# Side-chain edits in a nanobody directed at a Lysobacter DUF7336 protein

The target is a DUF7336 domain-containing protein from Lysobacter.

Target sequence: MSKVFILHHLHVVPGGDEDVKLLGVYNSDSRAREAVARFNKQLGFRDLPGIVAPGSETVEGFHITEYELDEDVQGWADGYVSG

Starting nanobody, numbered sequentially along the chain: QVQLVESGGGLVQAGGSLRLSCAASGRTLRFITMAWFRQAPGKEREFVAAVNIFGPIRYADSVKGRFTISRDNAKNTVFLQMNSLKPEDTAVYYCAAAYYSPRDNRPEDFDYWGQGTQVTVSS

A model of the two together, with the target as the first chain:
Amino acid sequence: MSKVFILHHLHVVPGGDEDVKLLGVYNSDSRAREAVARFNKQLGFRDLPGIVAPGSETVEGFHITEYELDEDVQGWADGYVSG
Amino acid sequence: QVQLVESGGGLVQAGGSLRLSCAASGRTLRFITMAWFRQAPGKEREFVAAVNIFGPIRYADSVKGRFTISRDNAKNTVFLQMNSLKPEDTAVYYCAAAYYSPRDNRPEDFDYWGQGTQVTVSS
Repeated sequence: MSKVFILHHLHVVPGGDEDVKLLGVYNSDSRAREAVARFNKQLGFRDLPGIVAPGSETVEGFHITEYELDEDVQGWADGYVSG
Repeated sequence: QVQLVESGGGLVQAGGSLRLSCAASGRTLRFITMAWFRQAPGKEREFVAAVNIFGPIRYADSVKGRFTISRDNAKNTVFLQMNSLKPEDTAVYYCAAAYYSPRDNRPEDFDYWGQGTQVTVSS
């Protein structure tokens, strides 16, 4: 029933690795967007200040993701690392 | 230039299983969300399952407990393991992807689509 919104920032570094930072957990989309407005002016974030949205050709920037509170997160194929 | 390519479809008897695969062709960044949709003749394309690297896996109620979505974390590849198949699962299955986290998992929320693979379940 209750939803939370998790804010990440993703930067693809030289070489292709992803630098992912968890920035906060919010109780609404609007709260998460307010947080983006605070972070996107700061050094280290302002070069990639946007929320990644429909039509984007890049993953770099802010990501707001919805979760159900008290629900287990699934999405693993199994317990093995692929490769 | 990015194309999603589905495989693994076919004809199977009710109660059987199939495993669908979808991979991105060409060079692309890792998708945040990959998903499966399906479309039966004369019906709207409907959501089946989605996996998100930052968020929870989602399933349509009609497939929960029977289908399992998974992805290869190292590649833009997504799978759909379909067990206990029923005739009503007959459809063209489409792979979809996005560089962000769609909220409603509607077809219009996804930017990249495959051509589809046919799954036919006979009684």

All structures and outcomes here are computational predictions, with no laboratory measurement behind them.

## 1. I57M and Y99N

With I57M in CDR2 and Y99N in CDR3, the modelled interface improves. Met57 lies against the target's Gln74 and Gly75, as isoleucine did. Asn99 gives up the tyrosine's contact with target Glu57, keeps Thr58 and Val59, and adds a hydrogen bond to the backbone of Ser56. A short amide plausibly suits this loop's exposed backbone, although the two edits cannot be separated. Both are carried into the template, the best design so far.

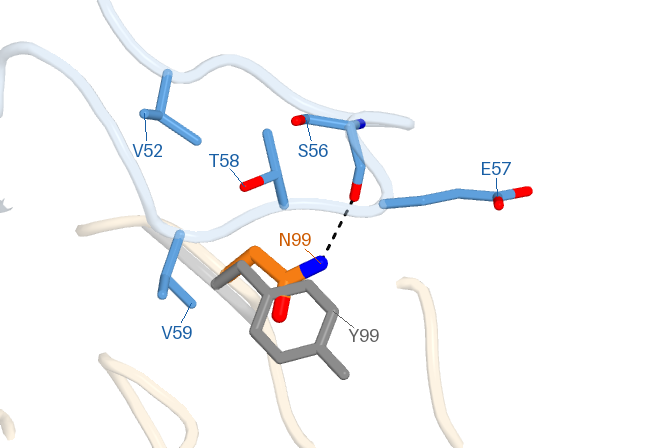
Y99N beside target Ser56, Glu57, Thr58 and Val59, with the old side chain gray, the new one orange and target residues blue. Only one of the repeated predictions is pictured each time, with dashes for its possible hydrogen bonds; the description keeps to bonds found in a majority of the models.

## 2. T33D

The CDR1 edit T33D makes the modelled interface deteriorate sharply, and no reliable binding geometry emerges. Thr33 has no consistent contact with the target, so lost contacts cannot explain this. A carboxylate here may disturb the nanobody's own loops. Threonine stays.

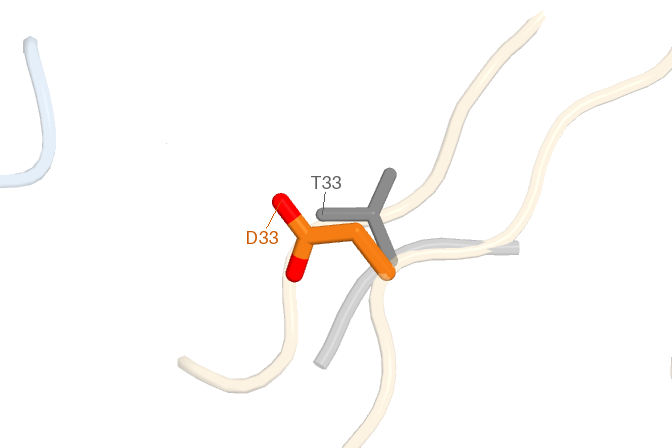
T33D overlaid on the earlier design's pose, with no target residue near enough to draw.

## 3. N99T and D111L

Combining N99T and D111L in CDR3 gives a design predicted to bind far worse. Thr99 still hydrogen-bonds to the backbone of target Ser56. Leu111 touches Glu57 but cannot reproduce the aspartate's hydrogen bond to the Gly55 backbone. In CDR1, Phe31 gains contacts while Ile32 leaves the target's Val59 and His63. Either edit could be responsible, and neither is kept.

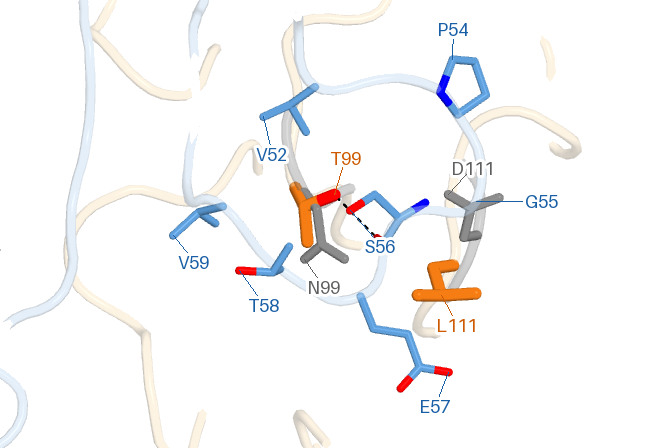
N99T and D111L along the target loop containing Gly55, Ser56, Glu57, Thr58 and Val59.

## 4. P102T

P102T in CDR3 leaves the modelled interface about as good as before. Neither proline nor threonine engages the target steadily, which may explain the tolerance, although the binder's Phe54 slips away from target Val20 and Thr65. The template retains Pro102.

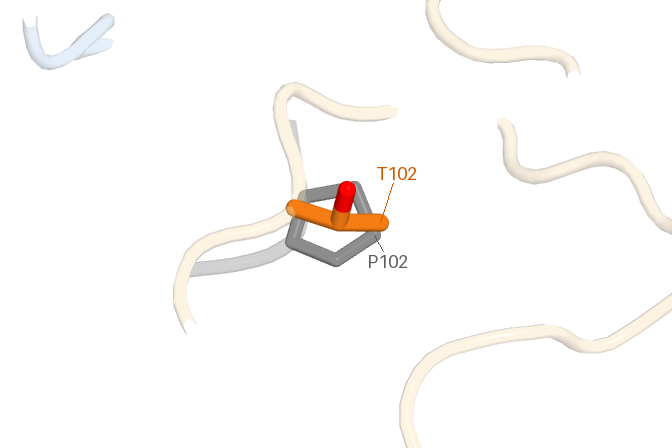
P102T, with no target residue within drawing distance.

## 5. N99S and Y100W

When CDR3 receives N99S and Y100W, predicted binding is much worse. Ser99 preserves the hydrogen bond to target Ser56 but no longer rests against Thr58 and Val59. Trp100 covers Val52, Ala53 and Pro54, as tyrosine did. The binder's Arg103 gains a hydrogen bond to Ile64, while Ser101 and Arg58 lose theirs to Thr65 and Glu66. The backbone bond from position 99 thus appears insufficient by itself. The pair is dropped.

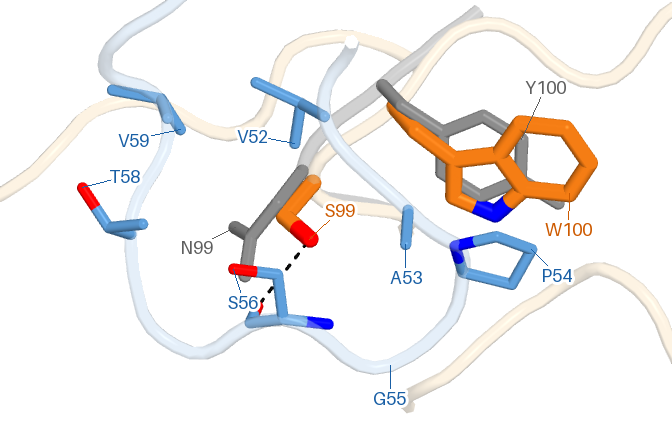
N99S and Y100W near target Val52, Ala53, Pro54, Ser56, Thr58 and Val59.

## 6. M57I and N99F

The reversion M57I, together with N99F, causes a large deterioration of the modelled interface. Ile57 touches only target Gln74. Phe99 lies along Glu57, Thr58 and Val59, but its ring cannot hydrogen-bond to Ser56. The nanobody shifts on the target, and its Ile32 again parts from Val59 and His63 as Phe31 makes new contacts. Met57 and Asn99 remain.

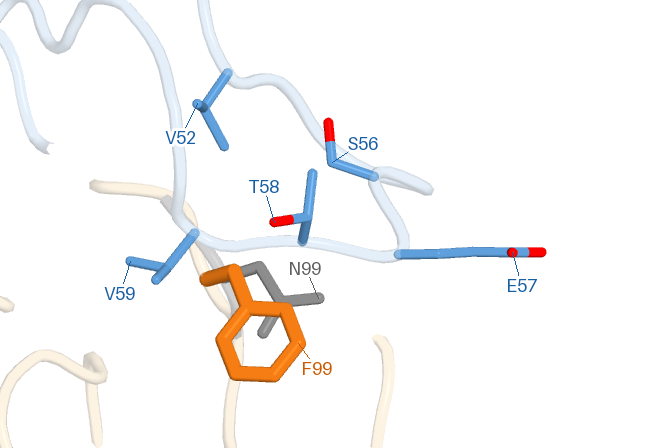
N99F beside target Ser56, Glu57, Thr58 and Val59.

## 7. I32R and Y100R

With I32R in CDR1 and Y100R in CDR3, the nanobody is predicted to bind far worse, and its placement becomes uncertain. In the template, Ile32 meets the target's Val59 and His63, and Tyr100 covers Val52, Ala53 and Pro54. These largely nonpolar surfaces probably offer little compensation for burying a charge. Both edits are discarded.

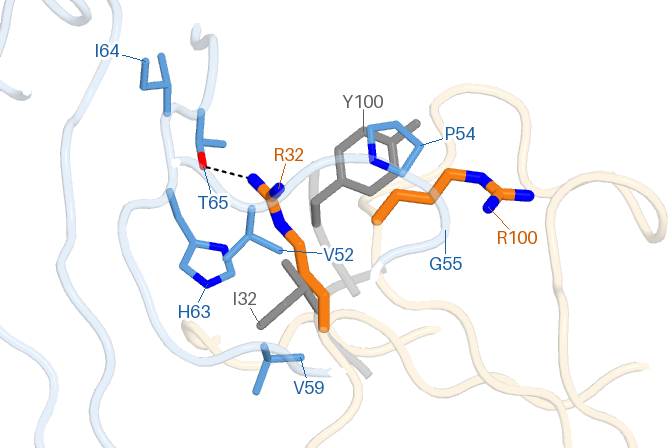
I32R and Y100R with target Val52, Pro54, Val59 and His63.

## 8. R30Y and N99V

The modelled interface deteriorates markedly after R30Y in CDR1 and N99V in CDR3. Tyr30 still touches target Glu18, but a neutral ring cannot form arginine's salt bridge. Val99 contacts Ser56, Thr58 and Val59 without the asparagine's hydrogen bond. Two polar interactions disappear together, leaving their separate costs unknown. The template is unchanged.

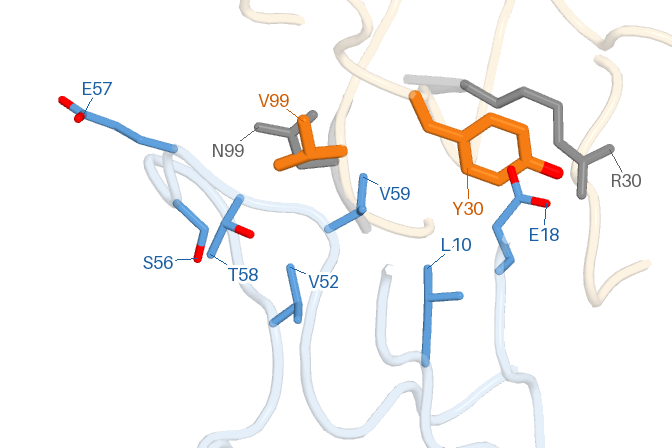
R30Y and N99V with target Glu18, Ser56, Thr58 and Val59.

## 9. I53E and Y100R

Pairing I53E in CDR2 with Y100R also yields far worse predicted binding, with no dependable model of the complex. Ile53 only grazes target Leu10, and glutamate would bring a charge toward that nonpolar side chain. Arg100 again removes the aromatic ring from Val52, Ala53 and Pro54. It is common to this trial and trial 7, but is never tested alone. Neither edit is adopted.

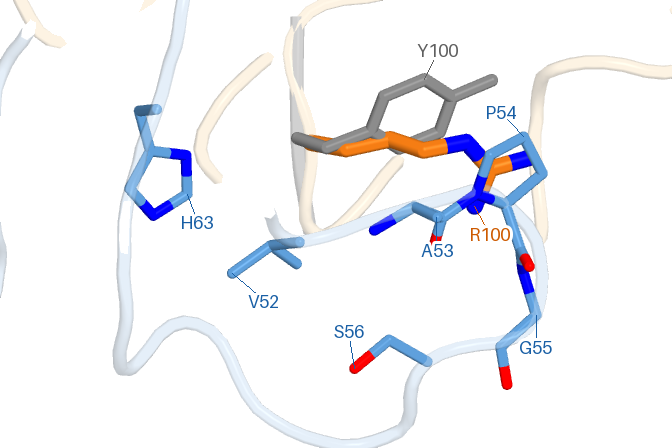
Y100R overlaid on the earlier design's pose, near target Val52, Ala53 and Pro54.

## 10. F31P and N105F

F31P in CDR1 and N105F in CDR3 produce a design predicted to bind better. Neither position contacts the target consistently, before or after. The gains appear in CDR2, where Gly55 forms a backbone-to-backbone hydrogen bond with target Gln74 and Met57 reaches Val73, although Phe54 loses Thr65. The effect may be indirect, perhaps through loop shape, since proline restricts the backbone. Both edits join the template.

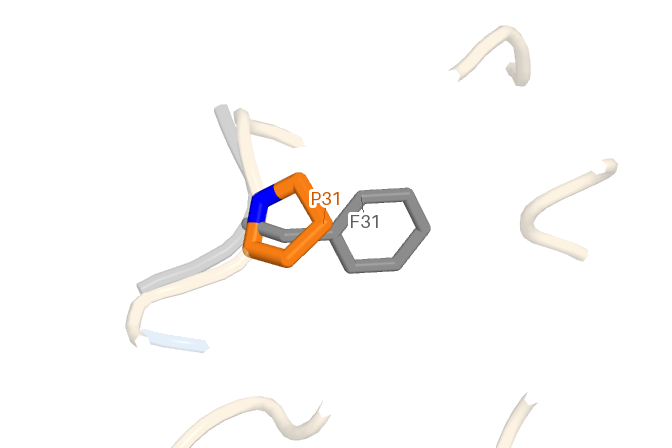
F31P, which has no target residue close enough to be shown.

## 11. F54L and R103P

After F54L in CDR2 and R103P in CDR3, the modelled interface deteriorates severely and the nanobody cannot be placed with confidence. The template's Phe54 sits on the target strand residues His8, Val20 and His63, and forms a backbone hydrogen bond to Tyr67. Arg103 rests on Phe5, forms a salt bridge with Asp29 and hydrogen-bonds to the Ile64 backbone. Leucine offers less surface than the ring, and proline lacks arginine's reach and charge. Both edits are set aside.

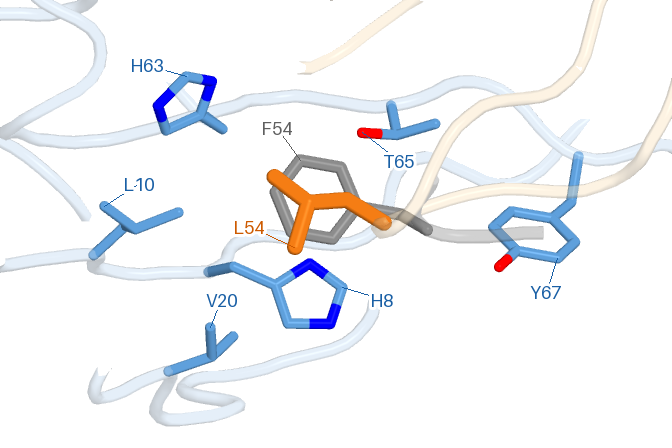
F54L among target His8, Leu10, Val20, His63, Thr65 and Tyr67.

## 12. L29F and R58K

Predicted binding is essentially unchanged by L29F in CDR1 and R58K in CDR2. Leu29's contacts with target Val12 and Val59 vanish, as does Arg58's salt bridge with Glu66, and neither replacement finds a steady partner. These interactions therefore seem dispensable, so not every salt bridge carries equal weight. The template keeps Leu29 and Arg58.

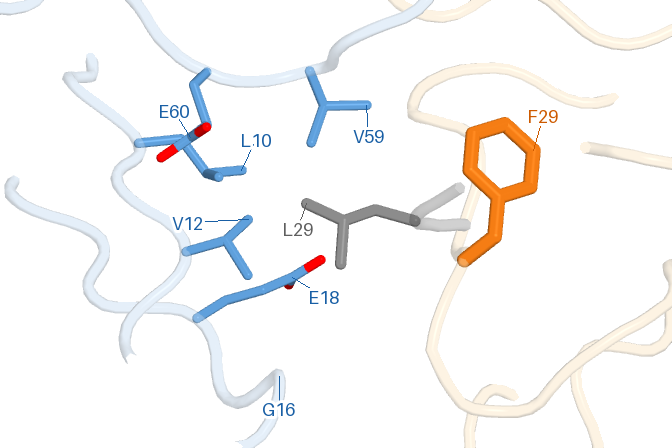
L29F near target Val12, Gly16, Glu18 and Val59.

## 13. R58H and R103E

R58H and R103E together make the modelled interface much worse. His58 loses the salt bridge to target Glu66, a loss tolerated in trial 12. Glu103 gives up arginine's interactions with Phe5 and Ile64 and puts a negative charge near Asp29 on the target's helix. Turning attraction into repulsion is the likelier cause, though it is not isolated. Both arginines stay.

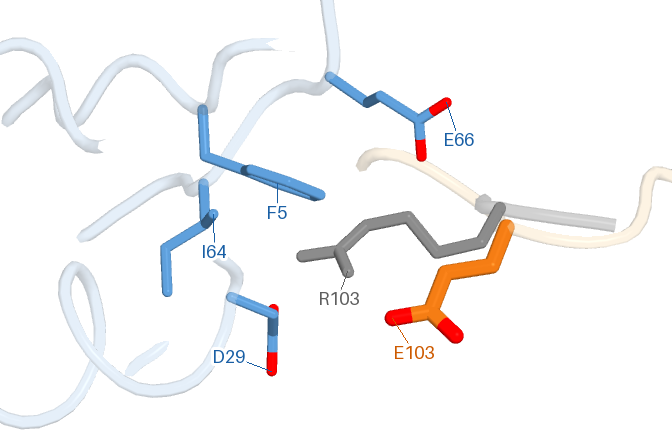
R103E with target Phe5, Asp29, Ile64 and Glu66.

## 14. N99Y and R103T

A design carrying the reversion N99Y along with R103T is expected to bind far worse. Tyr99 touches only target Val59, having lost Thr58 and the hydrogen bond to Ser56. Thr103, short and neutral, merely brushes Glu66 and replaces none of arginine's interactions. Two CDR3 attachment points appear weakened at once, and the edits are not retained.

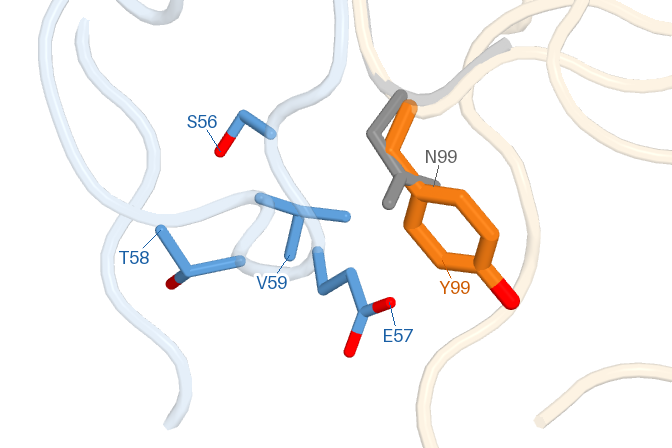
N99Y beside target Ser56, Glu57, Thr58 and Val59.

## 15. I53F

The single CDR2 edit I53F improves the modelled interface. Where isoleucine scarcely reached target Leu10, phenylalanine lies across Leu10, Glu18 and Val20. The larger ring probably fills spare room over these strands, burying nonpolar surface beside the binder's Phe54. Because nothing else is edited, the gain belongs to Phe53, which enters the template.

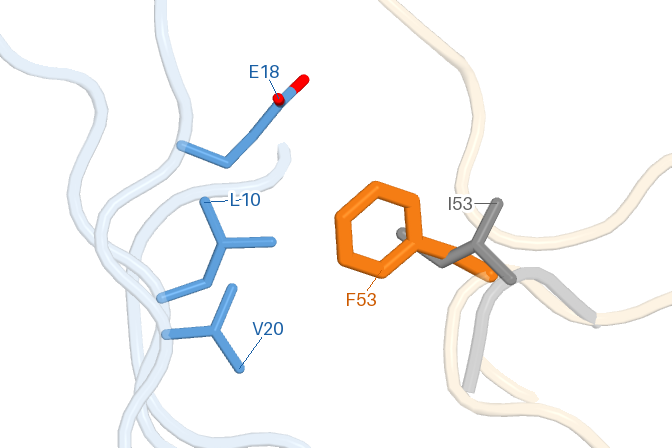
I53F against target Leu10, Glu18 and Val20.

## 16. R30Y and P56F

With R30Y in CDR1 and P56F in CDR2, predicted binding becomes substantially worse. Tyr30 again forfeits the salt bridge to target Glu18. Phe56 touches Thr65 and Tyr67 as proline did, but the binder's Phe54 and Gly55 lose their backbone hydrogen bonds to Tyr67 and Gln74, and Phe53 leaves Leu10. Proline may hold CDR2 in the shape these contacts require. Neither edit is carried forward.

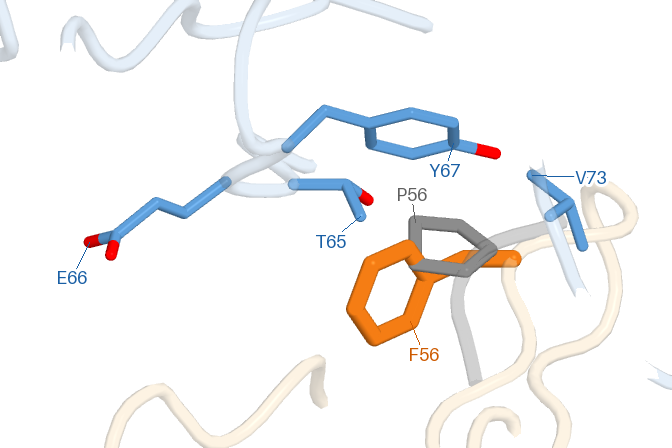
P56F near target Thr65, Glu66, Tyr67 and Val73.

## The final design and the target's preferences

The best design overall comes from trial 15 and carries F31P, I53F, I57M, Y99N and N105F. It is predicted to bind far better than the starting nanobody, with a confidently modelled interface.

Final sequence: QVQLVESGGGLVQAGGSLRLSCAASGRTLRPITMAWFRQAPGKEREFVAAVNFFGPMRYADSVKGRFTISRDNAKNTVFLQMNSLKPEDTAVYYCAAANYSPRDFRPEDFDYWGQGTQVTVSS

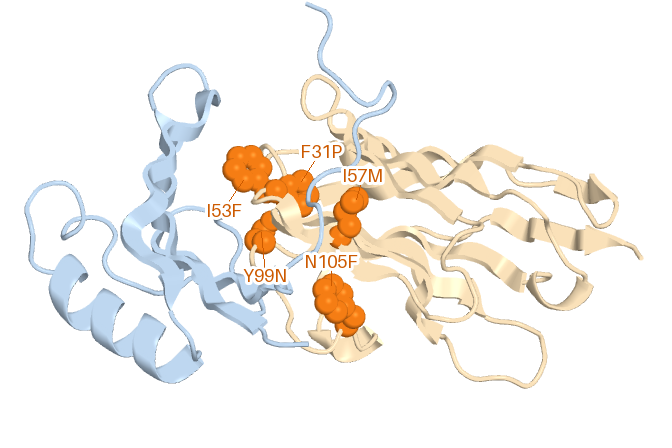
The final complex, with the target pale blue, the binder pale orange and side chains that differ from the start shown as orange spheres.

The predictions favor aromatic rings at binder positions 53 and 54, covering the target's His8, Leu10, Glu18, Val20 and His63. Phe53 has the clearest support, while most other preferences are inferred from paired edits. The rest of CDR2 appears best with Gly55 and Pro56, preserving backbone bonds to target Tyr67 and Gln74, and with Met57 against Val73 and Gln74. Pro31 and Phe105 help as a pair without steady contacts of their own.

Along the target loop from Val52 to Val59, the models favor the binder's Tyr100 over the nonpolar stretch, Asp111 bonding to the Gly55 backbone, and Asn99 combining a hydrogen bond with close packing. Ile32 supplies a nonpolar contact to target Val59 and His63, and Ser101 a hydroxyl for Thr65. Arginines at binder positions 30 and 103 complement target Glu18 and Asp29.

Binder positions 29, 58 and 102 tolerate some substitution. The predictions argue against aspartate at 33, charges at 32, 53 or 100, and edits that remove Arg30 or Arg103 or disturb the backbone hydrogen bonds of CDR2.